User: The target is a WD domain (G-beta repeat) protein from Streptomycetaceae, and the binder is a 63-residue minibinder.

Target sequence: MPAINGDTVRIVGAHEGAAGPVLVVVDPAGGVLLFSSSTGQDGVSRWDADSGALVWRSQDASVGGNALAAARPAGGRWVLAAAGEDGVVRWDGLTGQVLPGCDSGGDAVWGLAATCLPDGRAVLVGAGNGGGVHRWDAETGAALGAPLVGHGISVKCVAVQPLTGDTVMIASGGDDGCVRRWDAATGRALGNPLEASGGVVEVVMLPLGGGRTLIAAGDNEGFLYRWDAGSGEPLGHPVEIGAYTVPASAVHLAGRPTLFTFGADEVVRQWHAVTGEPTGGSWKGQAASCAVRADGTVLLATGTFTGDIVVRTLGR

Starting binder: MKKYAWNGKRLIPFEEAPKDLSNAEVVEIPSDGSDDEIDAYIDDLLDDGIVDKAMANALKAAK

Folding the sequences together gives this model.
């Protein structure tokens, strides 16, 4: 029987193919939701993070290989979304009931992110292969206007984060070597593009306190870039983090802004999110997601090439 | 030889043909040999345009 809190839960053979993406989120009521996908013979799945038991599995094994995102609109249900070559599919996150997909206009979607807007709706944001940043109402799947244009070529990643002052910011990154910032509610571009030297593969955001928010991005040459989201100012020089190693998730852990990366070497690593200095933690995995429980403890979920999922409690 | 699929963002090792990979690049990489020999093979694929830079970096890291 898997242990709980302060222990590791291992889901051996969760997928027949590589386990990833993985996604862990915490419900405001304190429950933990764990989702995973694979490019294989099996589809998007929900697991009990405490026991490792399968809760539900999608019947359509061909979807969701690129990204997962989940959000719960105020007064609504958890919605899980998955992105792949064929667009975006949605489920009721608790039950696995398939919902109508999001119309991308035939655009493949590489990255997904979701959060709540100030009005209580959940927004779903997608990185479009055609160069657009898509926004949908997560509950209905309806487009929130036309895709946001600026990258001009493939967008590979998105993050979305409420900032101070009622702004909800989208950060998008792609093959043009830029991170672009947008107002999630209006679609308006926010400031100038933030430049990396290579194509941007993953982006994460983390509130730092004092009204500041971090944007951290990894490029396809193994460099980590960090900016203040509001001002666009760099937070130091780019840091080399590994040949194919990219940001996965960021949280505060032990009072420090902490970044988890994964890479094709199947090592998830822990870094100080602002300085880019390694902080010593490493785990087997080629996919990662973290979340914070109501009591402040950090959960880290990892997925392996052999189809395992491991959930660890890392403390506060 | 070890098989990998690349979907433009993620390297996916496999032993059987994955479902629905019509737009993915599939390559075979030597599973034995020194790191330098395998890297040189991957560099040849990159030089020939068979893989892009991101895929080459991922393949080198996966071995």
């Amino acid at each position: 029987m898997p242990a709980i809190n302060g222990d590791t839960v291992r889901i051996v053979g969760a997928h027949e193919g590589a386990a990833g993406p993985v996604l862990v989120v915490v419900d405001p009521a304190g429950g933990v939701l764990l989702f995973s996908s694979s490019t294989g013979q099996d589809g998007v799945s929900r697991w009990d993070a405490d026991s490792g038991a399968l809760v539900w599995r999608s019947q359509d094994a061909s979807v969701g290989g690129n990204a997962l995102a989940a959000a719960r609109p105020a007064g609504g249900r958890w919605v899980l979304a998955a992105a792949g070559e064929d667009g975006v599919v949605r489920w009721d996150g608790l039950t696995g009931q398939v919902l109508p997909g999001c119309d991308s206009g035939g655009d493949a979607v590489w990255g997904l992110a979701a959060t709540c807007l100030p009005d209580g709706r959940a927004v779903l944001v997608g990185a479009g292969n055609g160069g657009g940043v898509h926004r949908w109402d997560a509950e209905t799947g309806a487009a929130l206007g036309a895709p946001l244009v600026g990258h001009g070529i493939s967008v590979k990643c998105v993050a979305v984060q409420p900032l101070t002052g009622d702004t909800v910011m989208i950060a998008s990154g792609g093959d043009d070597g830029c991170v672009r910032r947008w107002d999630a509610a209006t679609g308006r571009a926010l400031g100038n593009p933030l430049e990396a030297s290579g194509g941007v593969v993953e982006v994460v955001m983390l509130p730092l306190g004092g009204g500041r928010t971090l944007i951290a991005a990894g490029d396809n040459e193994g460099f980590l870039y960090r900016w203040d989201a509001g001002s666009g100012e760099p937070l130091g020089h780019p840091v080399e983090i590994g040949a194919y190693t990219v940001p996965a998730s960021a949280v505060h852990l032990a009072g420090r802004p902490t970044l988890f990366t994964f890479g094709a070497d199947e090592v998830v690593r822990q870094w100080h999110a602002v300085t880019g200095e390694p902080t010593g933690g490493s785990w087997k995995g080629q996919a990662a997601s973290c979340a914070v429980r109501a009591d402040g403890t950090v959960l880290l979920a990892t997925g392996t090439f052999t189809g395992d999922i491991v959930v660890r409690t890392l403390g506060r | 030889m070890k098989k990998y699929a690349w979907n433009g963002k993620r390297l996916i090792p496999f032993e059987e043909a994955p479902k629905d990979l019509s737009n993915a690049e599939v390559v075979e990489i030597p599973s034995d040999g020194s790191d330098d020999e395998i890297d040189a093979y991957i560099d040849d694929l990159l030089d020939d345009g068979i893989v892009d830079k991101a895929m080459a970096n991922a393949l080198k890291a996966a071995k």

What is the site like?

Advisor: It spans target strands and loops, mixing aromatic residues such as Trp110, Tyr244 and Phe305 with polar and charged ones such as Gln41, Lys156, Glu202 and Asn220. The binder meets it with two strands, nearby loops and its second helix. All structures and binding outcomes here come from computed predictions of the interface, not from measurement.

User: What does the binder mutation p.Ala58Glu do?

Advisor: Computed binding goes down. Ala58, in the second helix, rests against target Tyr244, whereas the glutamate variant cannot be placed reliably. A longer, charged side chain probably fits poorly against that ring.

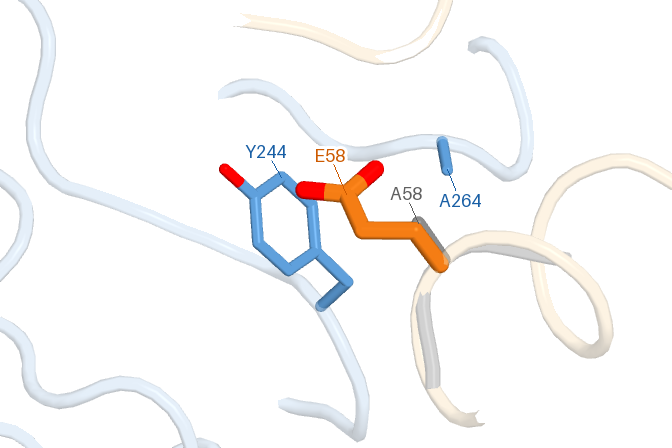
Binder p.Ala58Glu is laid onto the earlier pose, with the old side chain gray, the new one orange, and target Tyr244 and Ala264 blue. Throughout, dashed lines are the polar contacts of just the one model drawn; a bond that most other predictions lack is treated as absent in the text.

User: And p.Asn57His, next door?

Advisor: It ranks lower than the start. Asn57 hydrogen-bonds to the backbone of target Asn220, and with histidine the binder's position becomes uncertain. The ring may be unable to reproduce the amide's bonding geometry.

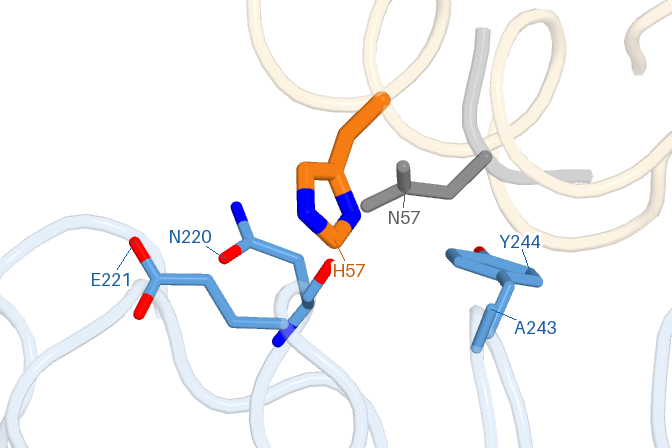
Binder p.Asn57His is shown with target Asn220, Glu221, Ala243 and Tyr244.

User: How about p.Ala58Arg?

Advisor: This also ranks lower, with no dependable arrangement to replace alanine's contact with target Tyr244. Since both charges fare poorly here, size is the likelier problem.

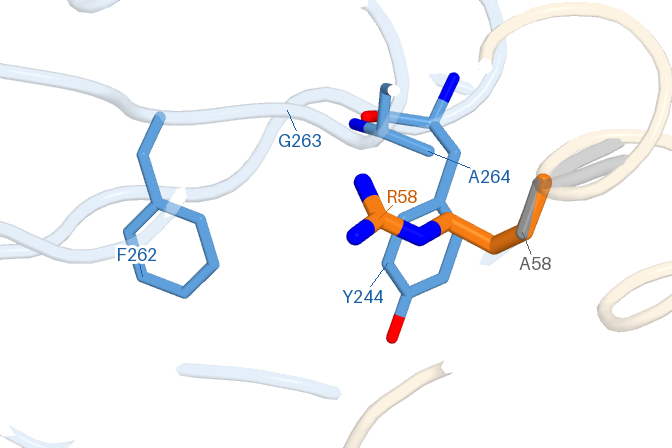
Binder p.Ala58Arg is laid onto the earlier pose beside target Tyr244, Phe262 and Ala264.

User: What happens with p.Lys19Tyr?

Advisor: Computed binding goes up sharply, making this variant the current lead. Lys19, in a binder loop, lies against target Gln41, which tyrosine only grazes. The gains appear elsewhere: the backbone of binder Gly8 hydrogen-bonds to target Lys156, while binder Arg10 and Ile12 meet target Phe262 and Ala18, respectively. The benefit may therefore come from a shift in how the binder sits.

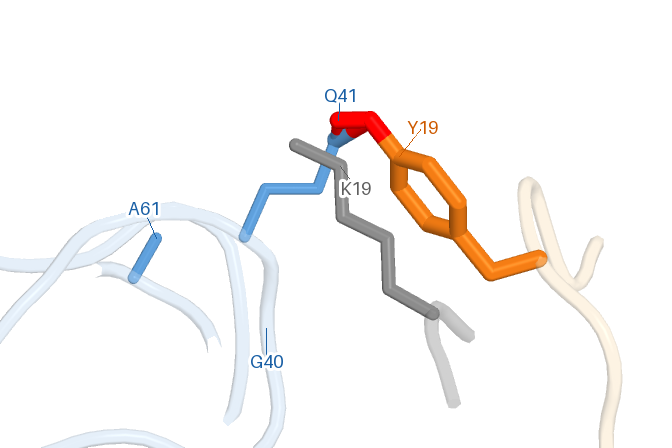
Binder p.Lys19Tyr appears with target Gly40, Gln41 and Ala61.

User: On that lead, what about p.Ala54Leu/p.Asn57Lys?

Advisor: The pair ranks far lower. Both original helix residues engage target Asn220, Ala54 by packing and Asn57 by a hydrogen bond to its backbone. The variant has no trustworthy placement. Crowding by leucine or loss of the amide could be responsible, but the pair does not separate them.

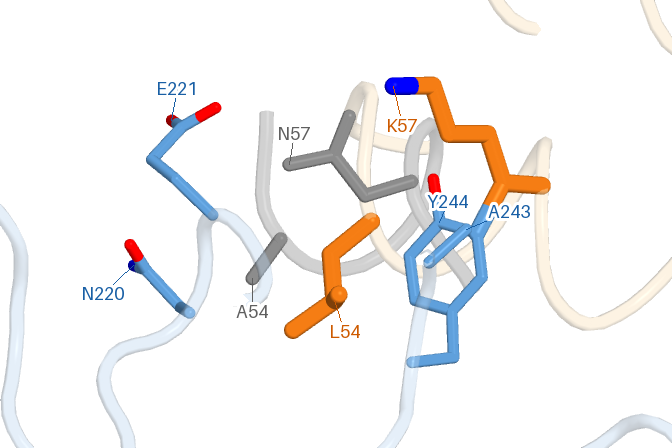
Binder p.Ala54Leu/p.Asn57Lys is drawn with target Asn220, Glu221, Ala243 and Tyr244.

User: How does p.Leu11Phe fare?

Advisor: Computed binding drops steeply. Leu11, in the binder's second strand, only brushes target Phe305, yet phenylalanine leaves the docking uncertain. So faint a contact does not explain the loss.

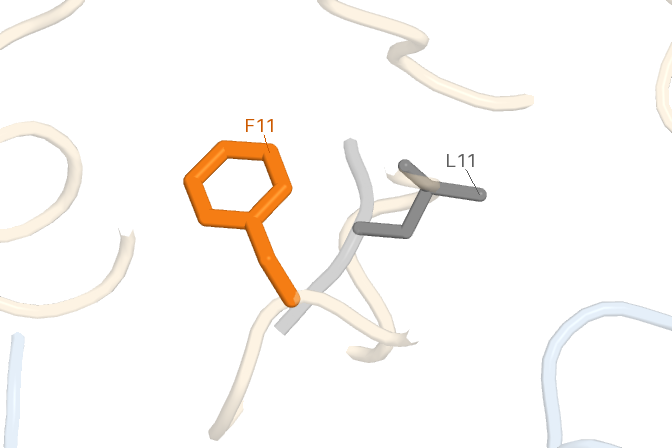
Binder p.Leu11Phe is shown with no target residue near enough to draw.

User: And p.Pro13Thr, on the same strand?

Advisor: It ranks far below the current lead. Pro13 sits against target Phe305, and the threonine variant finds no convincing fit. Proline offers a nonpolar ring to the aromatic surface and also restricts the backbone, so either property may matter.

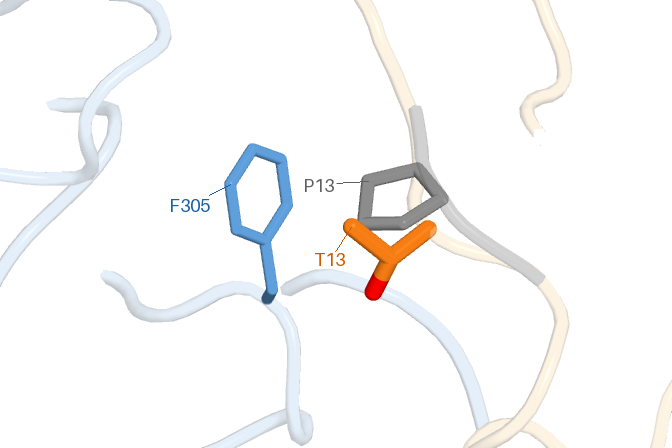
Binder p.Pro13Thr appears beside target Phe305.

User: What does p.Tyr19Thr/p.Ala24Tyr do?

Advisor: Computed binding goes up, and this becomes the current lead. Thr19 hydrogen-bonds to target Gln41, which Tyr19 only skimmed. Loop residue Ala24 has no consistent target contact, while Tyr24 just reaches target Thr39. Binder Glu16 and Pro18 gain packing with target Phe305 and Thr39, respectively, although binder Ile12 leaves target Ala18 and Phe305. A short hydroxyl side chain plausibly suits glutamine's amide, but the credit belongs to the pair.

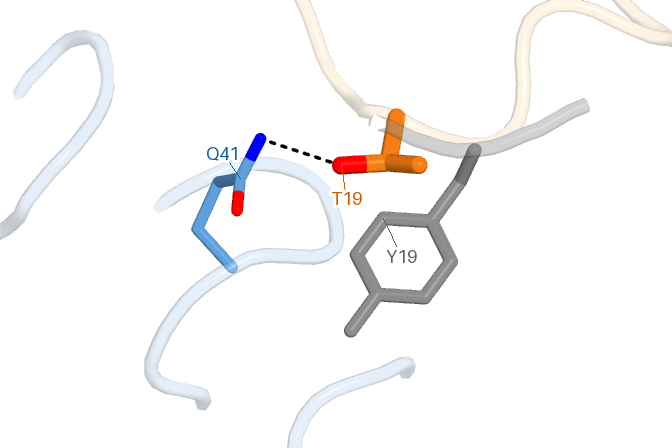
Binder p.Tyr19Thr is shown with target Gln41.

User: How about p.Arg10Ile?

Advisor: That variant ranks much lower. In the current lead, strand residue Arg10 forms a salt bridge with target Glu202 and leans on target Phe262. With isoleucine, no reliable complex emerges, perhaps because it has neither arginine's charge nor its reach.

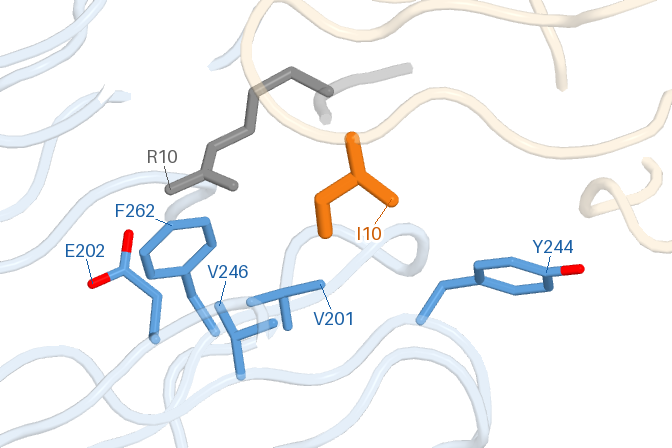
Binder p.Arg10Ile is drawn with target Val201, Glu202, Tyr244 and Phe262.

User: What happens with p.Ala54Asn?

Advisor: Computed binding falls a long way. Asn54 replaces alanine's packing against target Asn220 with a hydrogen bond, and binder Pro18 and Tyr24 gain contacts at target Gly40 and Thr39. However, binder Asn7 loses target Trp110, while binder Gly8 loses its hydrogen bond to target Lys156 and binder Lys9 its packing there. The new bond seems to come at the expense of that loop's fit.

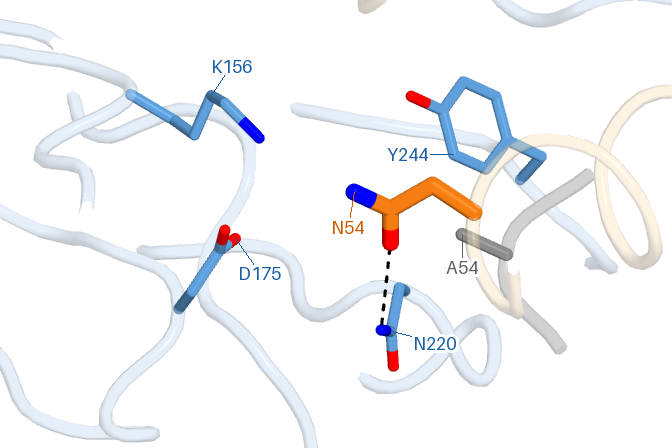
Binder p.Ala54Asn appears with target Lys156, Asp175, Asn220 and Tyr244.

User: And p.Tyr24Asn?

Advisor: It ranks far lower. Tyrosine's light touch on target Thr39 disappears, and asparagine finds no lasting partner. Binder Arg10 loses its salt bridge to target Glu202, and binder Glu16 and Pro18 lose their packing with target Phe305 and Thr39. New contacts from binder Lys9 to target Glu202 and binder Asn23 to target Glu85 apparently do not compensate. Tyr24 may help position the surrounding loop.

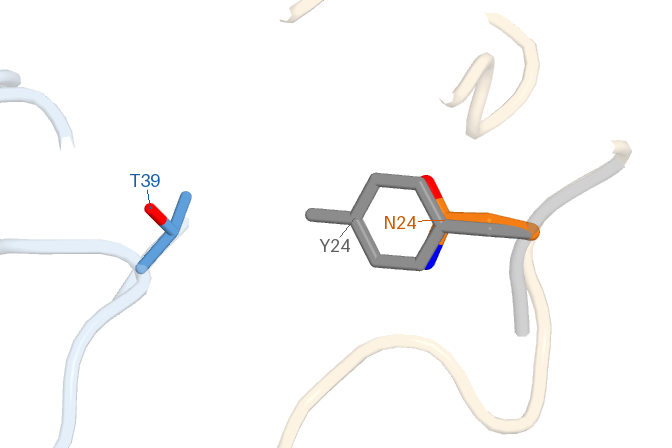
Binder p.Tyr24Asn is shown beside target Thr39.

User: How does p.Ala62Phe fare?

Advisor: There is a large drop in computed binding. Ala62, near the end of the second helix, nestles against target Ala264, while the phenylalanine variant cannot be positioned with confidence. This close approach probably leaves too little room for a ring.

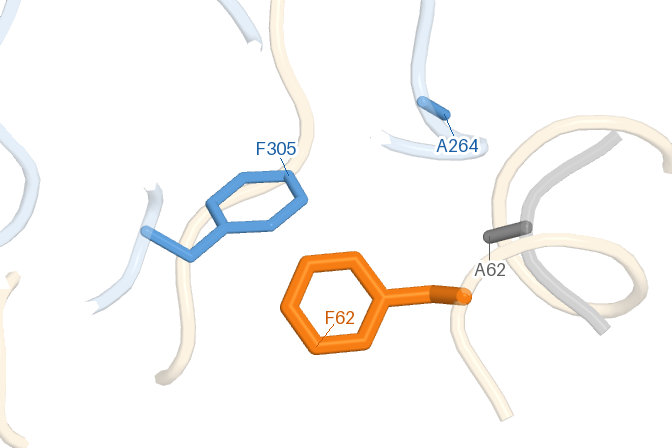
Binder p.Ala62Phe is drawn with target Ala264 and Phe305.

User: What about p.Gly8Trp?

Advisor: The variant ranks far below the current lead. Gly8 uses its backbone to hydrogen-bond to target Lys156, whereas tryptophan lies against target Trp110, Lys156 and Val201. Binder Arg10, Ile12 and Tyr24 also gain contacts. But binder Asn7 and Lys9 lose their packing with target Trp110, and Lys9 loses its hydrogen bond to that residue's backbone. The bulky ring appears to displace its own loop neighbours.

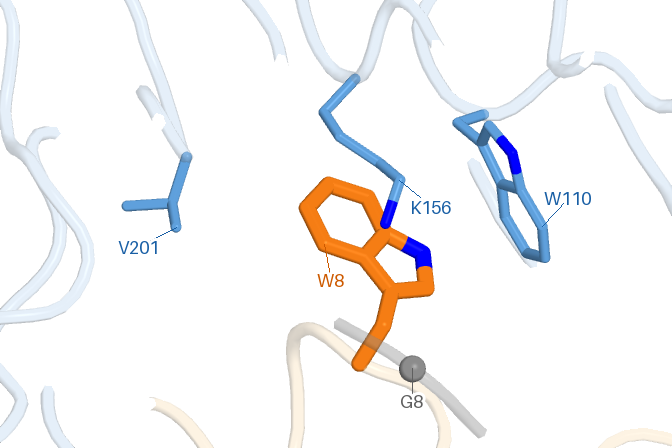
Binder p.Gly8Trp appears with target Trp110, Lys156 and Val201.

User: What does p.Ala61Ser do?

Advisor: Computed binding goes down. In the current lead, helix residue Ala61 touches target Ala243, while serine meets target Tyr244 instead. Binder Lys9 gains packing with target Glu202 but loses it with target Lys156, and binder Gly8 loses its hydrogen bond. Even an added hydroxyl may be enough to shift the binder.

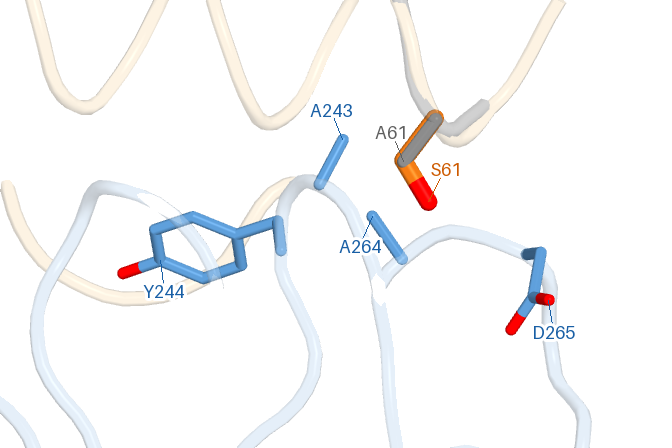
Binder p.Ala61Ser is shown with target Ala243, Tyr244, Ala264 and Asp265.

User: And p.Glu16Ser?

Advisor: It ranks higher and becomes the current lead. Binder Glu16, in a loop, shares a backbone-to-backbone hydrogen bond with target Ala18 and rests on target Phe305 and Thr306. Serine gives up Thr306, keeps the rest, and adds a hydrogen bond to the backbone of Phe305. Binder Ile12 also regains its contact with that phenylalanine. The short hydroxyl side chain probably suits a close approach to the target's backbone.

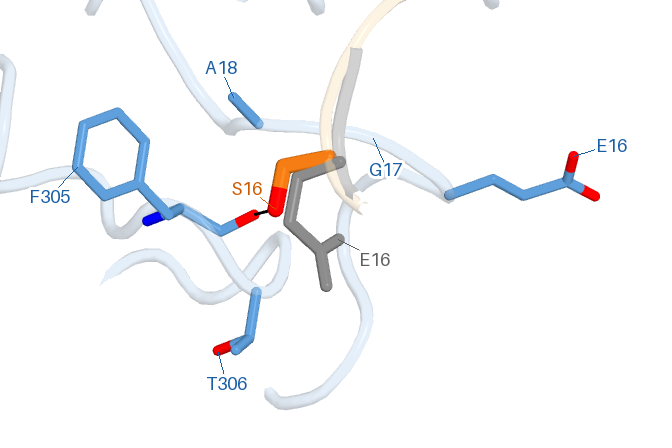
Binder p.Glu16Ser is drawn with target Gly17, Ala18, Phe305 and Thr306.

User: Which variant ranks highest overall?

Advisor: The one carrying p.Glu16Ser/p.Lys19Thr/p.Ala24Tyr. It ranks far above the start, and its interface is predicted with confidence.

Its sequence is: MKKYAWNGKRLIPFESAPTDLSNYEVVEIPSDGSDDEIDAYIDDLLDDGIVDKAMANALKAAK

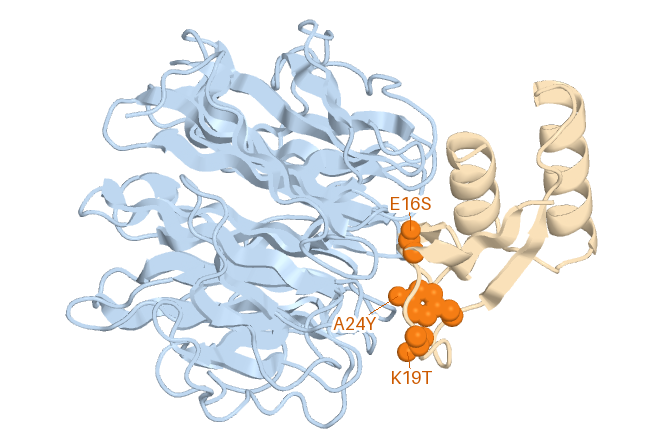
The whole final complex shows the target in pale blue and the binder in pale orange, with side chains that differ from the start as orange spheres.

User: So what does this target want from a binder?

Advisor: The predictions favor a closely seated binder loop of Asn7, Gly8 and Lys9 against target Trp110 and Lys156, with Lys9 forming a salt bridge to target Glu202. On the binder's strands, Trp6 meets target Tyr244, the long, positive Arg10 meets target Phe262, and nonpolar Ile12 and Pro13 cover target Phe305. Binder positions 6, 7, 9 and 12 are never varied, so their roles rest on modelled contacts alone.

In the binder's following loop, the predictions favor small hydroxyl side chains, Ser16 for the backbone of target Phe305 and Thr19 for target Gln41, though Thr19 is assessed only together with the change at 24. There, tyrosine is strongly preferred to asparagine. Along the second helix, they favor Asn57 for the backbone of target Asn220, and alanine at 54, 58, 61 and 62.

They argue against added bulk or polarity at those alanines, tryptophan at binder position 8, isoleucine at 10, phenylalanine at 11 and threonine at 13. A new local contact seems a poor trade when it loosens the binder's modelled fit around target Trp110 and Lys156.